# Reshaping a nanobody against a cytochrome b5-like protein

A valine in the target's N-terminal loop meets the starting nanobody in two ways: its side chain rests against aromatic framework residues, while its backbone hydrogen-bonds to the CDR3 loop. The target is a cytochrome b5-like protein from Protostomia, possibly just one domain of it.

Target sequence: MPLNEVKVPMKEYSREEVKKHCNQQDCWIIIDRQVYDVTQYLAEHPGGVDVILEYGGRDATAAFLQKGHSADAEEILSSYLIGSLRT

Starting nanobody: QVQLVESGGGLVQAGGSLRLSCAASGRSISTYNMGWFRQAPGKEREFVAAINAVNDSTYYADSVKGRFTISRDNAKNTVYLQMNSLKPEDTAVYYCAAIIFRISSGYEGYAAYWGQGTQVTVSS

Structure prediction before any mutation:
Amino acid sequence: MPLNEVKVPMKEYSREEVKKHCNQQDCWIIIDRQVYDVTQYLAEHPGGVDVILEYGGRDATAAFLQKGHSADAEEILSSYLIGSLRT
Amino acid sequence: QVQLVESGGGLVQAGGSLRLSCAASGRSISTYNMGWFRQAPGKEREFVAAINAVNDSTYYADSVKGRFTISRDNAKNTVYLQMNSLKPEDTAVYYCAAIIFRISSGYEGYAAYWGQGTQVTVSS
Repeated sequence: MPLNEVKVPMKEYSREEVKKHCNQQDCWIIIDRQVYDVTQYLAEHPGGVDVILEYGGRDATAAFLQKGHSADAEEILSSYLIGSLRT
Repeated sequence: QVQLVESGGGLVQAGGSLRLSCAASGRSISTYNMGWFRQAPGKEREFVAAINAVNDSTYYADSVKGRFTISRDNAKNTVYLQMNSLKPEDTAVYYCAAIIFRISSGYEGYAAYWGQGTQVTVSS
């Protein structure tokens, strides 16, 4: 049986590219140098839009880590991962 | 539970082509990053290709770039690997995986589900 941990290359984005995606119909956020396209999440969860959209196009790492998160929340967020920040 | 079943492997001459399929059941693959991995006898498994759940961006190991193409059909709940210009060094068991990335994992994911594998043998 293969090991559970796997290395997968990912597309890299600049902070300038991410910054352009800052509205409800096109919303990216950065958490711990990983880039998430949460547009569909916002569409499906309208009650939480304002909080997430505040970080649209920006780095939400401090806010996300401050609030803590469950394994379930981390798994849900994984489905929106599109890449990582370029060094 | 997601069950993944690979098919389409076989024996092919160098320079030939094969198309692998990974049929999923239980849950939709539309929310998973999907990948293909391979393992030759006596070697560690290695990444071959992946397709992103959100935007269908594709990623390939350097050894297969330009020769292999990953794709998916969410309506059929199936992922494909088109393998062209096959070489003897492509001989391996090929595995399909549904991948979850953890926060702060960087470029590492974890395979929540694996298929049982399909053998590809490329003769010289």

All structures and outcomes here come from computation, not from experiment. Each trial changes the running best, which at first is the starting nanobody. Numbering runs sequentially along each chain rather than by an antibody scheme.

## What happens with asparagine in place of Arg102 and isoleucine in place of Tyr107?

The pair comes out behind in the prediction. In CDR3, Tyr107 lies against the target's Met10 and Ser84 and hydrogen-bonds to Glu12 and Ser84. Isoleucine, with neither ring nor hydroxyl, only grazes target Val8. Position 102 makes little contact either way, though its lost charge may share the blame.

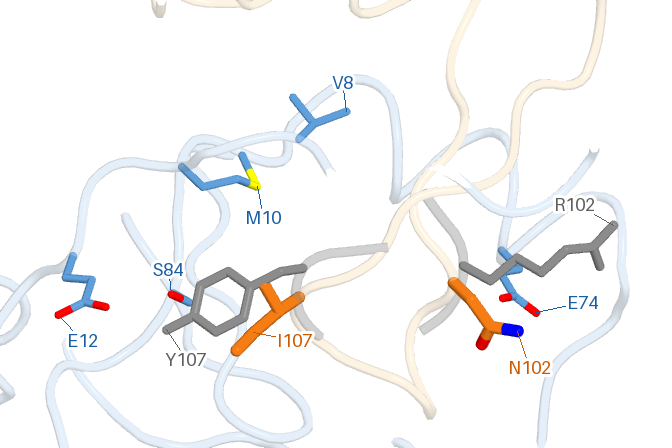
Isoleucine in place of Tyr107 and asparagine in place of Arg102, with old side chains gray, new ones orange, and target residues including Met10, Glu12, Glu74 and Ser84 blue. These views use one predicted model apiece and draw its polar contacts as dashes; the description keeps to bonds found in a majority of the models.

## How does asparagine fare in place of both Ile100 and Ala111?

The predicted loss is large. In CDR3, Ile100 leans on the target's helical Glu75, and Ala111 shares a backbone hydrogen bond with target Asn4. The variant cannot be placed reliably, so a preference for nonpolar side chains here is only an inference.

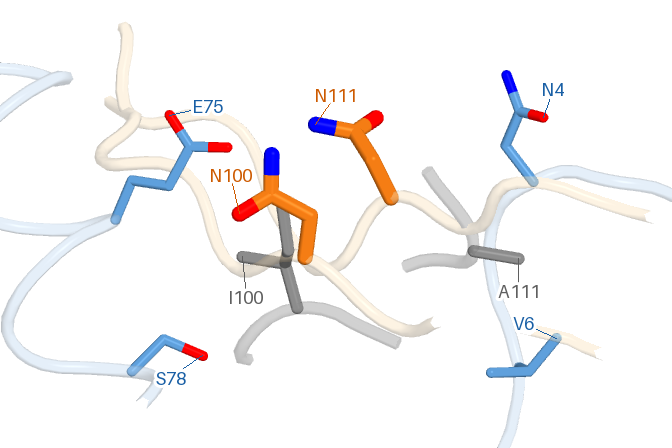
Asparagine in place of Ile100 and Ala111, overlaid on the earlier pose beside target Asn4, Val6, Glu75 and Ser78.

## What about tryptophan in place of Asn52 and asparagine in place of Arg102?

This variant falls far behind in the prediction. Asn52, in CDR2, hydrogen-bonds to the backbone of target Leu81, while Arg102 only skims the surface. Tryptophan may be too bulky for that polar contact, but the new arrangement is uncertain and neither change is isolated.

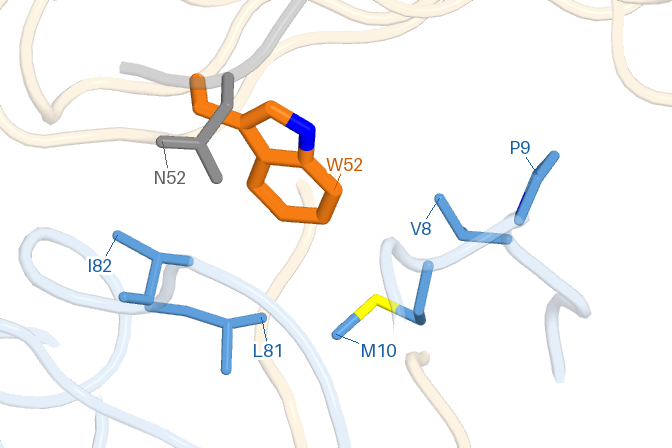
Tryptophan in place of Asn52, near target Pro9, Met10, Leu81 and Ile82.

## What follows from phenylalanine in place of Tyr59 and arginine in place of Ser105?

The prediction is about level, and neither change is kept. At CDR2 position 59, phenylalanine still covers the target's Pro9, Met10 and Lys11 but loses the hydrogen bond to the Lys11 backbone, suggesting that the ring matters more than the hydroxyl. CDR3 position 105 has no lasting contact in either form.

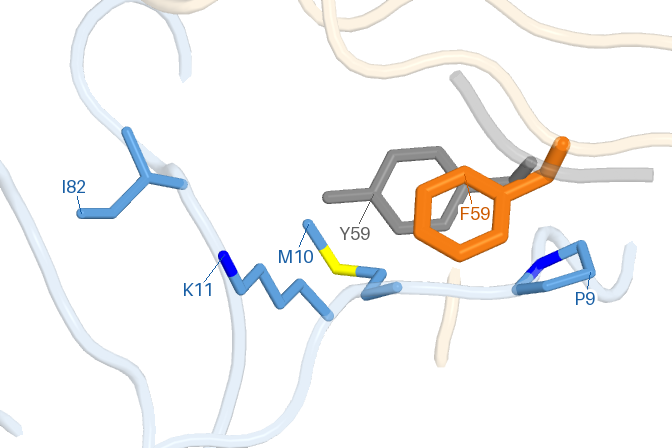
Phenylalanine in place of Tyr59, beside target Pro9, Met10 and Lys11.

## What do histidine in place of Thr31 and threonine in place of Ser104 do?

The predicted effect is roughly neutral, so the running best stays. Before and after, CDR1 position 31 just brushes target Ser79, as CDR3 position 104 does target Asp32. Elsewhere, binder Asn33 gains a hydrogen bond to the target's Ser78 backbone and binder Arg102 a salt bridge to target Glu5, without evident benefit.

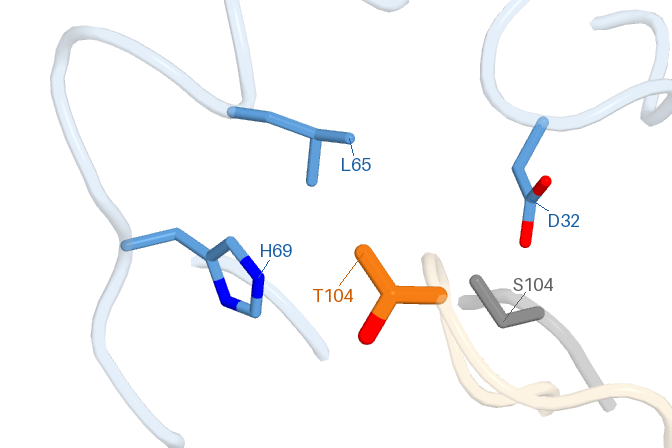
Threonine in place of Ser104, with target Asp32, Leu65 and His69.

## How about leucine in place of Phe101 and phenylalanine in place of Tyr107?

Together they bring a predicted loss. Phe101, in CDR3, nestles against the target's hydrophobic Val8, Met10 and Leu81. Leucine may fill that patch less well, and phenylalanine at 107 lacks tyrosine's hydrogen-bonding hydroxyl. Without a dependable model of the complex, both explanations remain tentative.

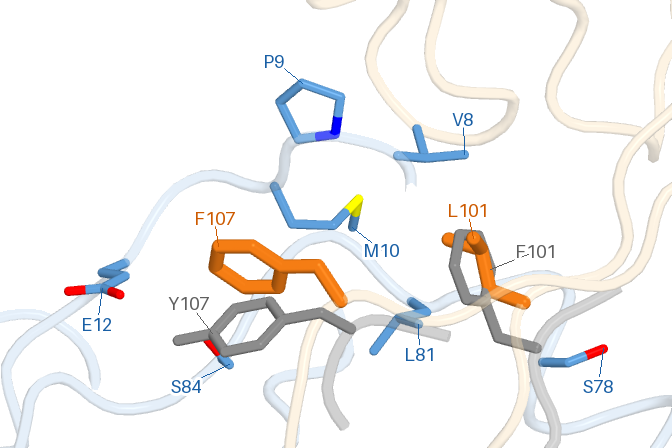
Leucine in place of Phe101 and phenylalanine in place of Tyr107, among target Val8, Met10, Glu12, Leu81 and Ser84.

## What comes of arginine in place of Asn55 and alanine in place of Arg102?

The predicted effect is negative. CDR2 position 55 goes from glancing contact to a salt bridge with target Asp37 and packing against target Ile82, while position 102 stays peripheral. Binder Asn33 and Ala53 gain contacts too, but Val54 leaves target Ile82 and Tyr59 loses its hydrogen bond. Those losses, or the removal of Arg102, may outweigh the new salt bridge.

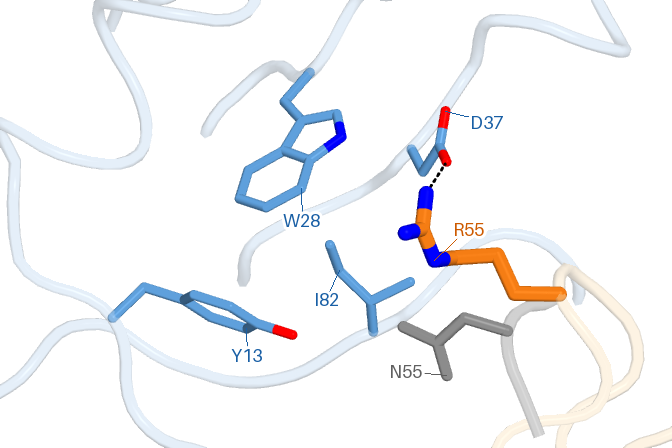
Arginine in place of Asn55, near target Tyr13, Trp28, Asp37 and Ile82.

## What happens with aspartate in place of Asn52 and valine in place of Ile100?

The result is a large predicted loss, with no trustworthy placement on the target. Unlike asparagine, aspartate's charged side chain cannot donate a hydrogen bond, which may spoil the contact with the target's Leu81 backbone. Valine also offers less surface to target Glu75. Either could be responsible.

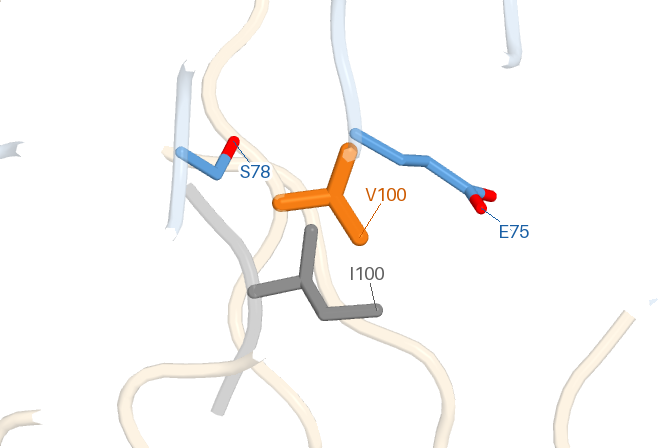
Valine in place of Ile100, beside target Glu75 and Ser78.

## How does valine fare in place of Ala111?

It comes out behind in the prediction. Valine keeps the backbone hydrogen bond with target Asn4 and adds packing against target Val6, so the contacts do not explain the loss. Perhaps a branched side chain sits awkwardly where the two backbones run close.

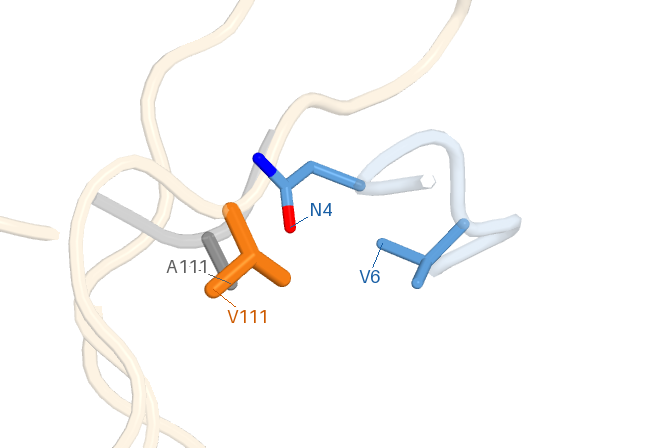
Valine in place of Ala111, with target Asn4 and Val6.

## What does alanine do in place of Ser104?

The prediction hardly moves, and serine stays. A faint contact with target Asp32 becomes a hydrogen bond from the alanine's backbone, and binder Glu108 settles against target Lys7. The serine hydroxyl seems dispensable in this setting.

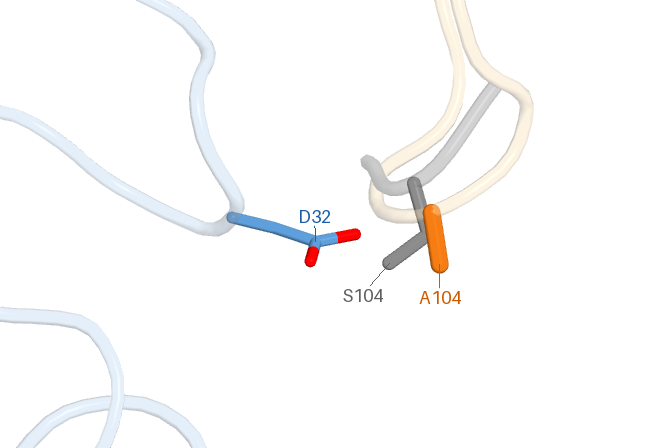
Alanine in place of Ser104, next to target Asp32.

## What about histidine in place of Asn33?

Histidine comes out ahead in the prediction and joins the running best. In CDR1, Asn33 only grazes the target's Ser78 and Leu81, whereas histidine hydrogen-bonds to the Ser78 backbone and rests against Leu81. Asparagine makes that same bond in earlier variants that do not improve, so the ring's packing is plausibly the useful addition.

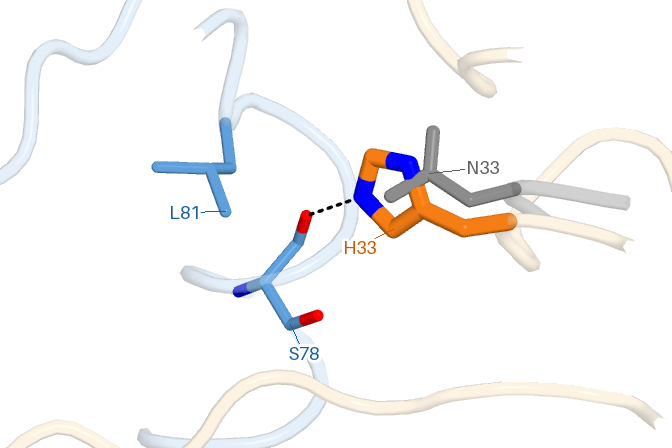
Histidine in place of Asn33, beside target Ser78 and Leu81.

## What follows from isoleucine in place of Phe101 and threonine in place of Ala111?

A predicted loss follows. Isoleucine holds on to the target's Met10, Leu81 and Ser78 but misses Val8, and binder Ile99 shifts from target Val6 to Val8. Threonine loses alanine's hold on target Asn4, while binder Gly109 and Tyr110 let go of the same target loop. This stretch of CDR3 appears to peel away, though either change could contribute.

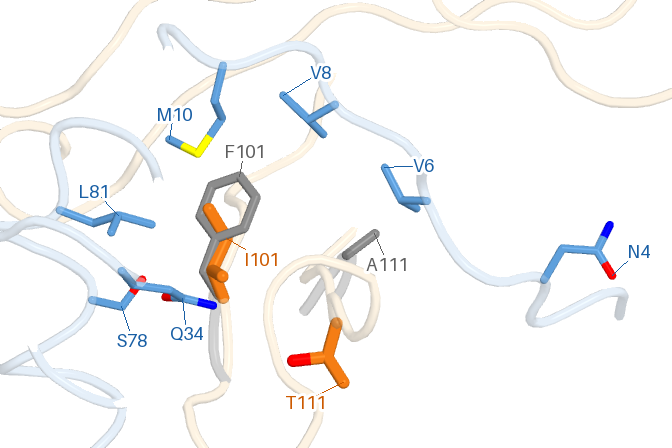
Isoleucine in place of Phe101 and threonine in place of Ala111, with target Asn4, Val6, Val8, Met10 and Leu81.

## What comes of isoleucine in place of Val54 and glycine in place of Tyr107?

The predicted effect is positive, and both changes carry forward. In CDR2, isoleucine keeps valine's contact with target Tyr80 but not Ile82. Binder Ala53 now meets target Ser79, while binder Tyr59 loses packing against target Lys11. Tyr107 has no stable contact by this stage, so glycine, which skims target Gln34, probably sacrifices little. The contacts offer no clear reason for the gain.

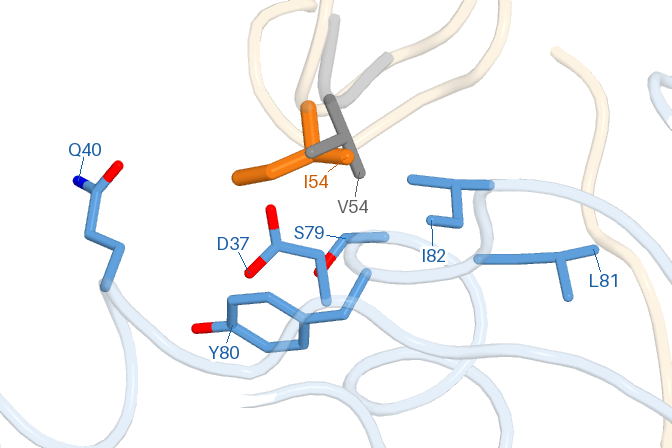
Isoleucine in place of Val54, near target Asp37, Ser79, Tyr80 and Ile82.

## How about glutamine in place of Thr31 and histidine in place of Ala111?

The design lands far behind in the prediction. Position 31 still just brushes target Ser79. Histidine reaches the target's Pro2 and Leu3 but gives up the backbone bond with Asn4, and binder Gly109 loses its own with target Val6. Binder Tyr110 moves from target Asn4 to Val8, and binder Tyr113 bonds to target Glu75. The bulkier residue at 111 probably pushes the backbones out of alignment.

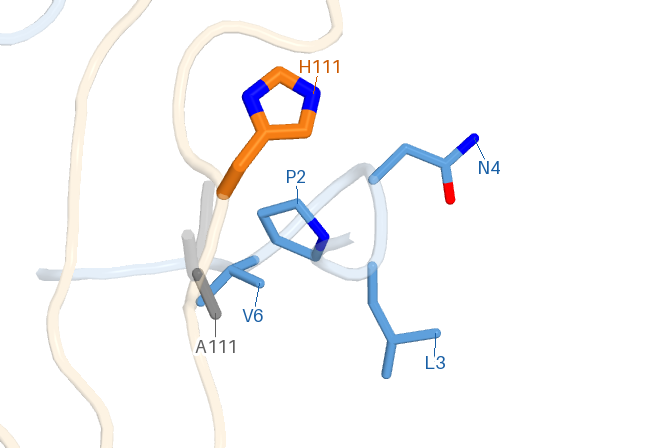
Histidine in place of Ala111, with the old binder overlaid on the new pose by target Pro2, Leu3, Asn4 and Val6.

## What does asparagine do in place of His33?

The reversal gives a predicted loss, so histidine remains. The hydrogen bond to target Ser78 and the packing against target Leu81 both disappear. Binder Ala53 also leaves target Ser79, though Ile54 picks up target Ile82. This supports histidine's value in a second setting.

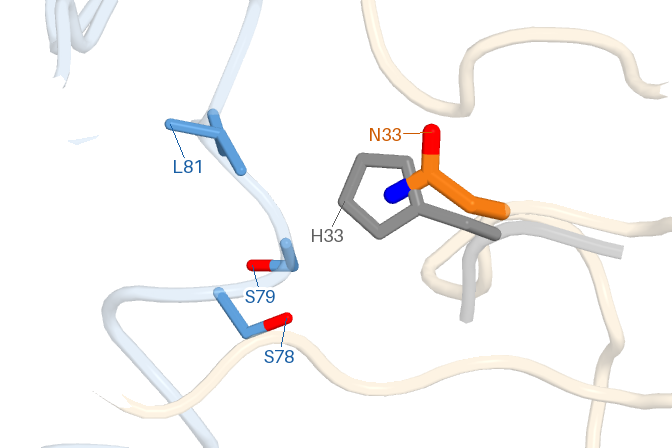
Asparagine in place of His33, with target Ser78, Ser79 and Leu81.

## What happens with asparagine in place of Asp56 and threonine in place of Tyr110?

The pair delivers a predicted gain and becomes the running best. CDR2 position 56 has no persistent contact either way, and threonine in CDR3 rests against target Asn4 as tyrosine does. Elsewhere, binder Tyr59 regains its packing against target Lys11, and binder Arg102 lies along target Glu74 and forms a salt bridge with Glu75. Shedding a negative charge may suit this acidic target, but neither change is tested alone.

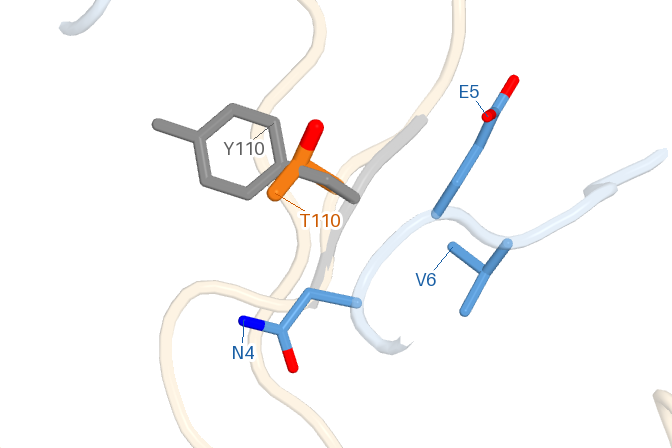
Threonine in place of Tyr110, beside target Asn4, Glu5 and Val6.

## The resulting nanobody

The overall best carries His33, Ile54, Asn56, Gly107 and Thr110. It comes out far ahead of the start in the prediction, with a confidently modelled interface.

Final sequence: QVQLVESGGGLVQAGGSLRLSCAASGRSISTYHMGWFRQAPGKEREFVAAINAINNSTYYADSVKGRFTISRDNAKNTVYLQMNSLKPEDTAVYYCAAIIFRISSGGEGTAAYWGQGTQVTVSS

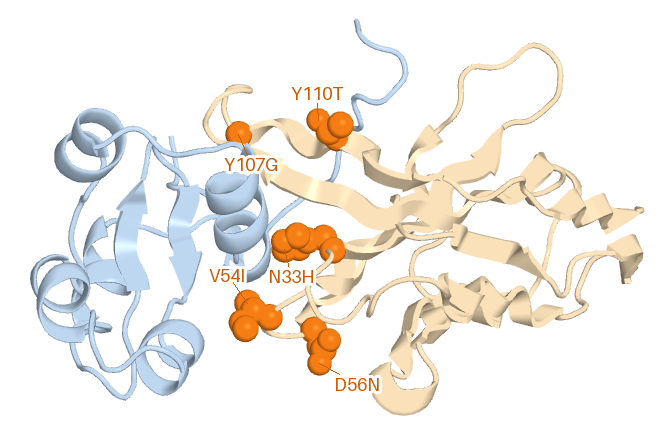
The whole final complex, with the target pale blue, the binder pale orange, and side chains that differ from the start as orange spheres.

## What this target wants from a binder

The predictions favor rings around the target's hydrophobic patch: binder Phe101 against Val8, Met10 and Leu81, and an aromatic residue at binder position 59 over target Pro9 to Lys11. Histidine at 33, which both packs and hydrogen-bonds, is the best-supported change. Keeping binder Asn52 and Ile100 also looks favorable, although that evidence comes from paired changes.

Along the target's N-terminal loop, they favor backbone pairing through binder Gly109 and a small Ala111, with framework Phe37 and Trp114 against target Val6. The target's acidic Glu75 is met by positive charge from binder Arg27 and Arg102, while binder positions 107 and 110 need not be aromatic.

The predictions argue against enlarging Ala111 and, less directly, against bulk or negative charge at 52, an aliphatic residue at 101, or removing Arg102. They do not reward new side-chain contacts that come at the expense of the backbone pairing.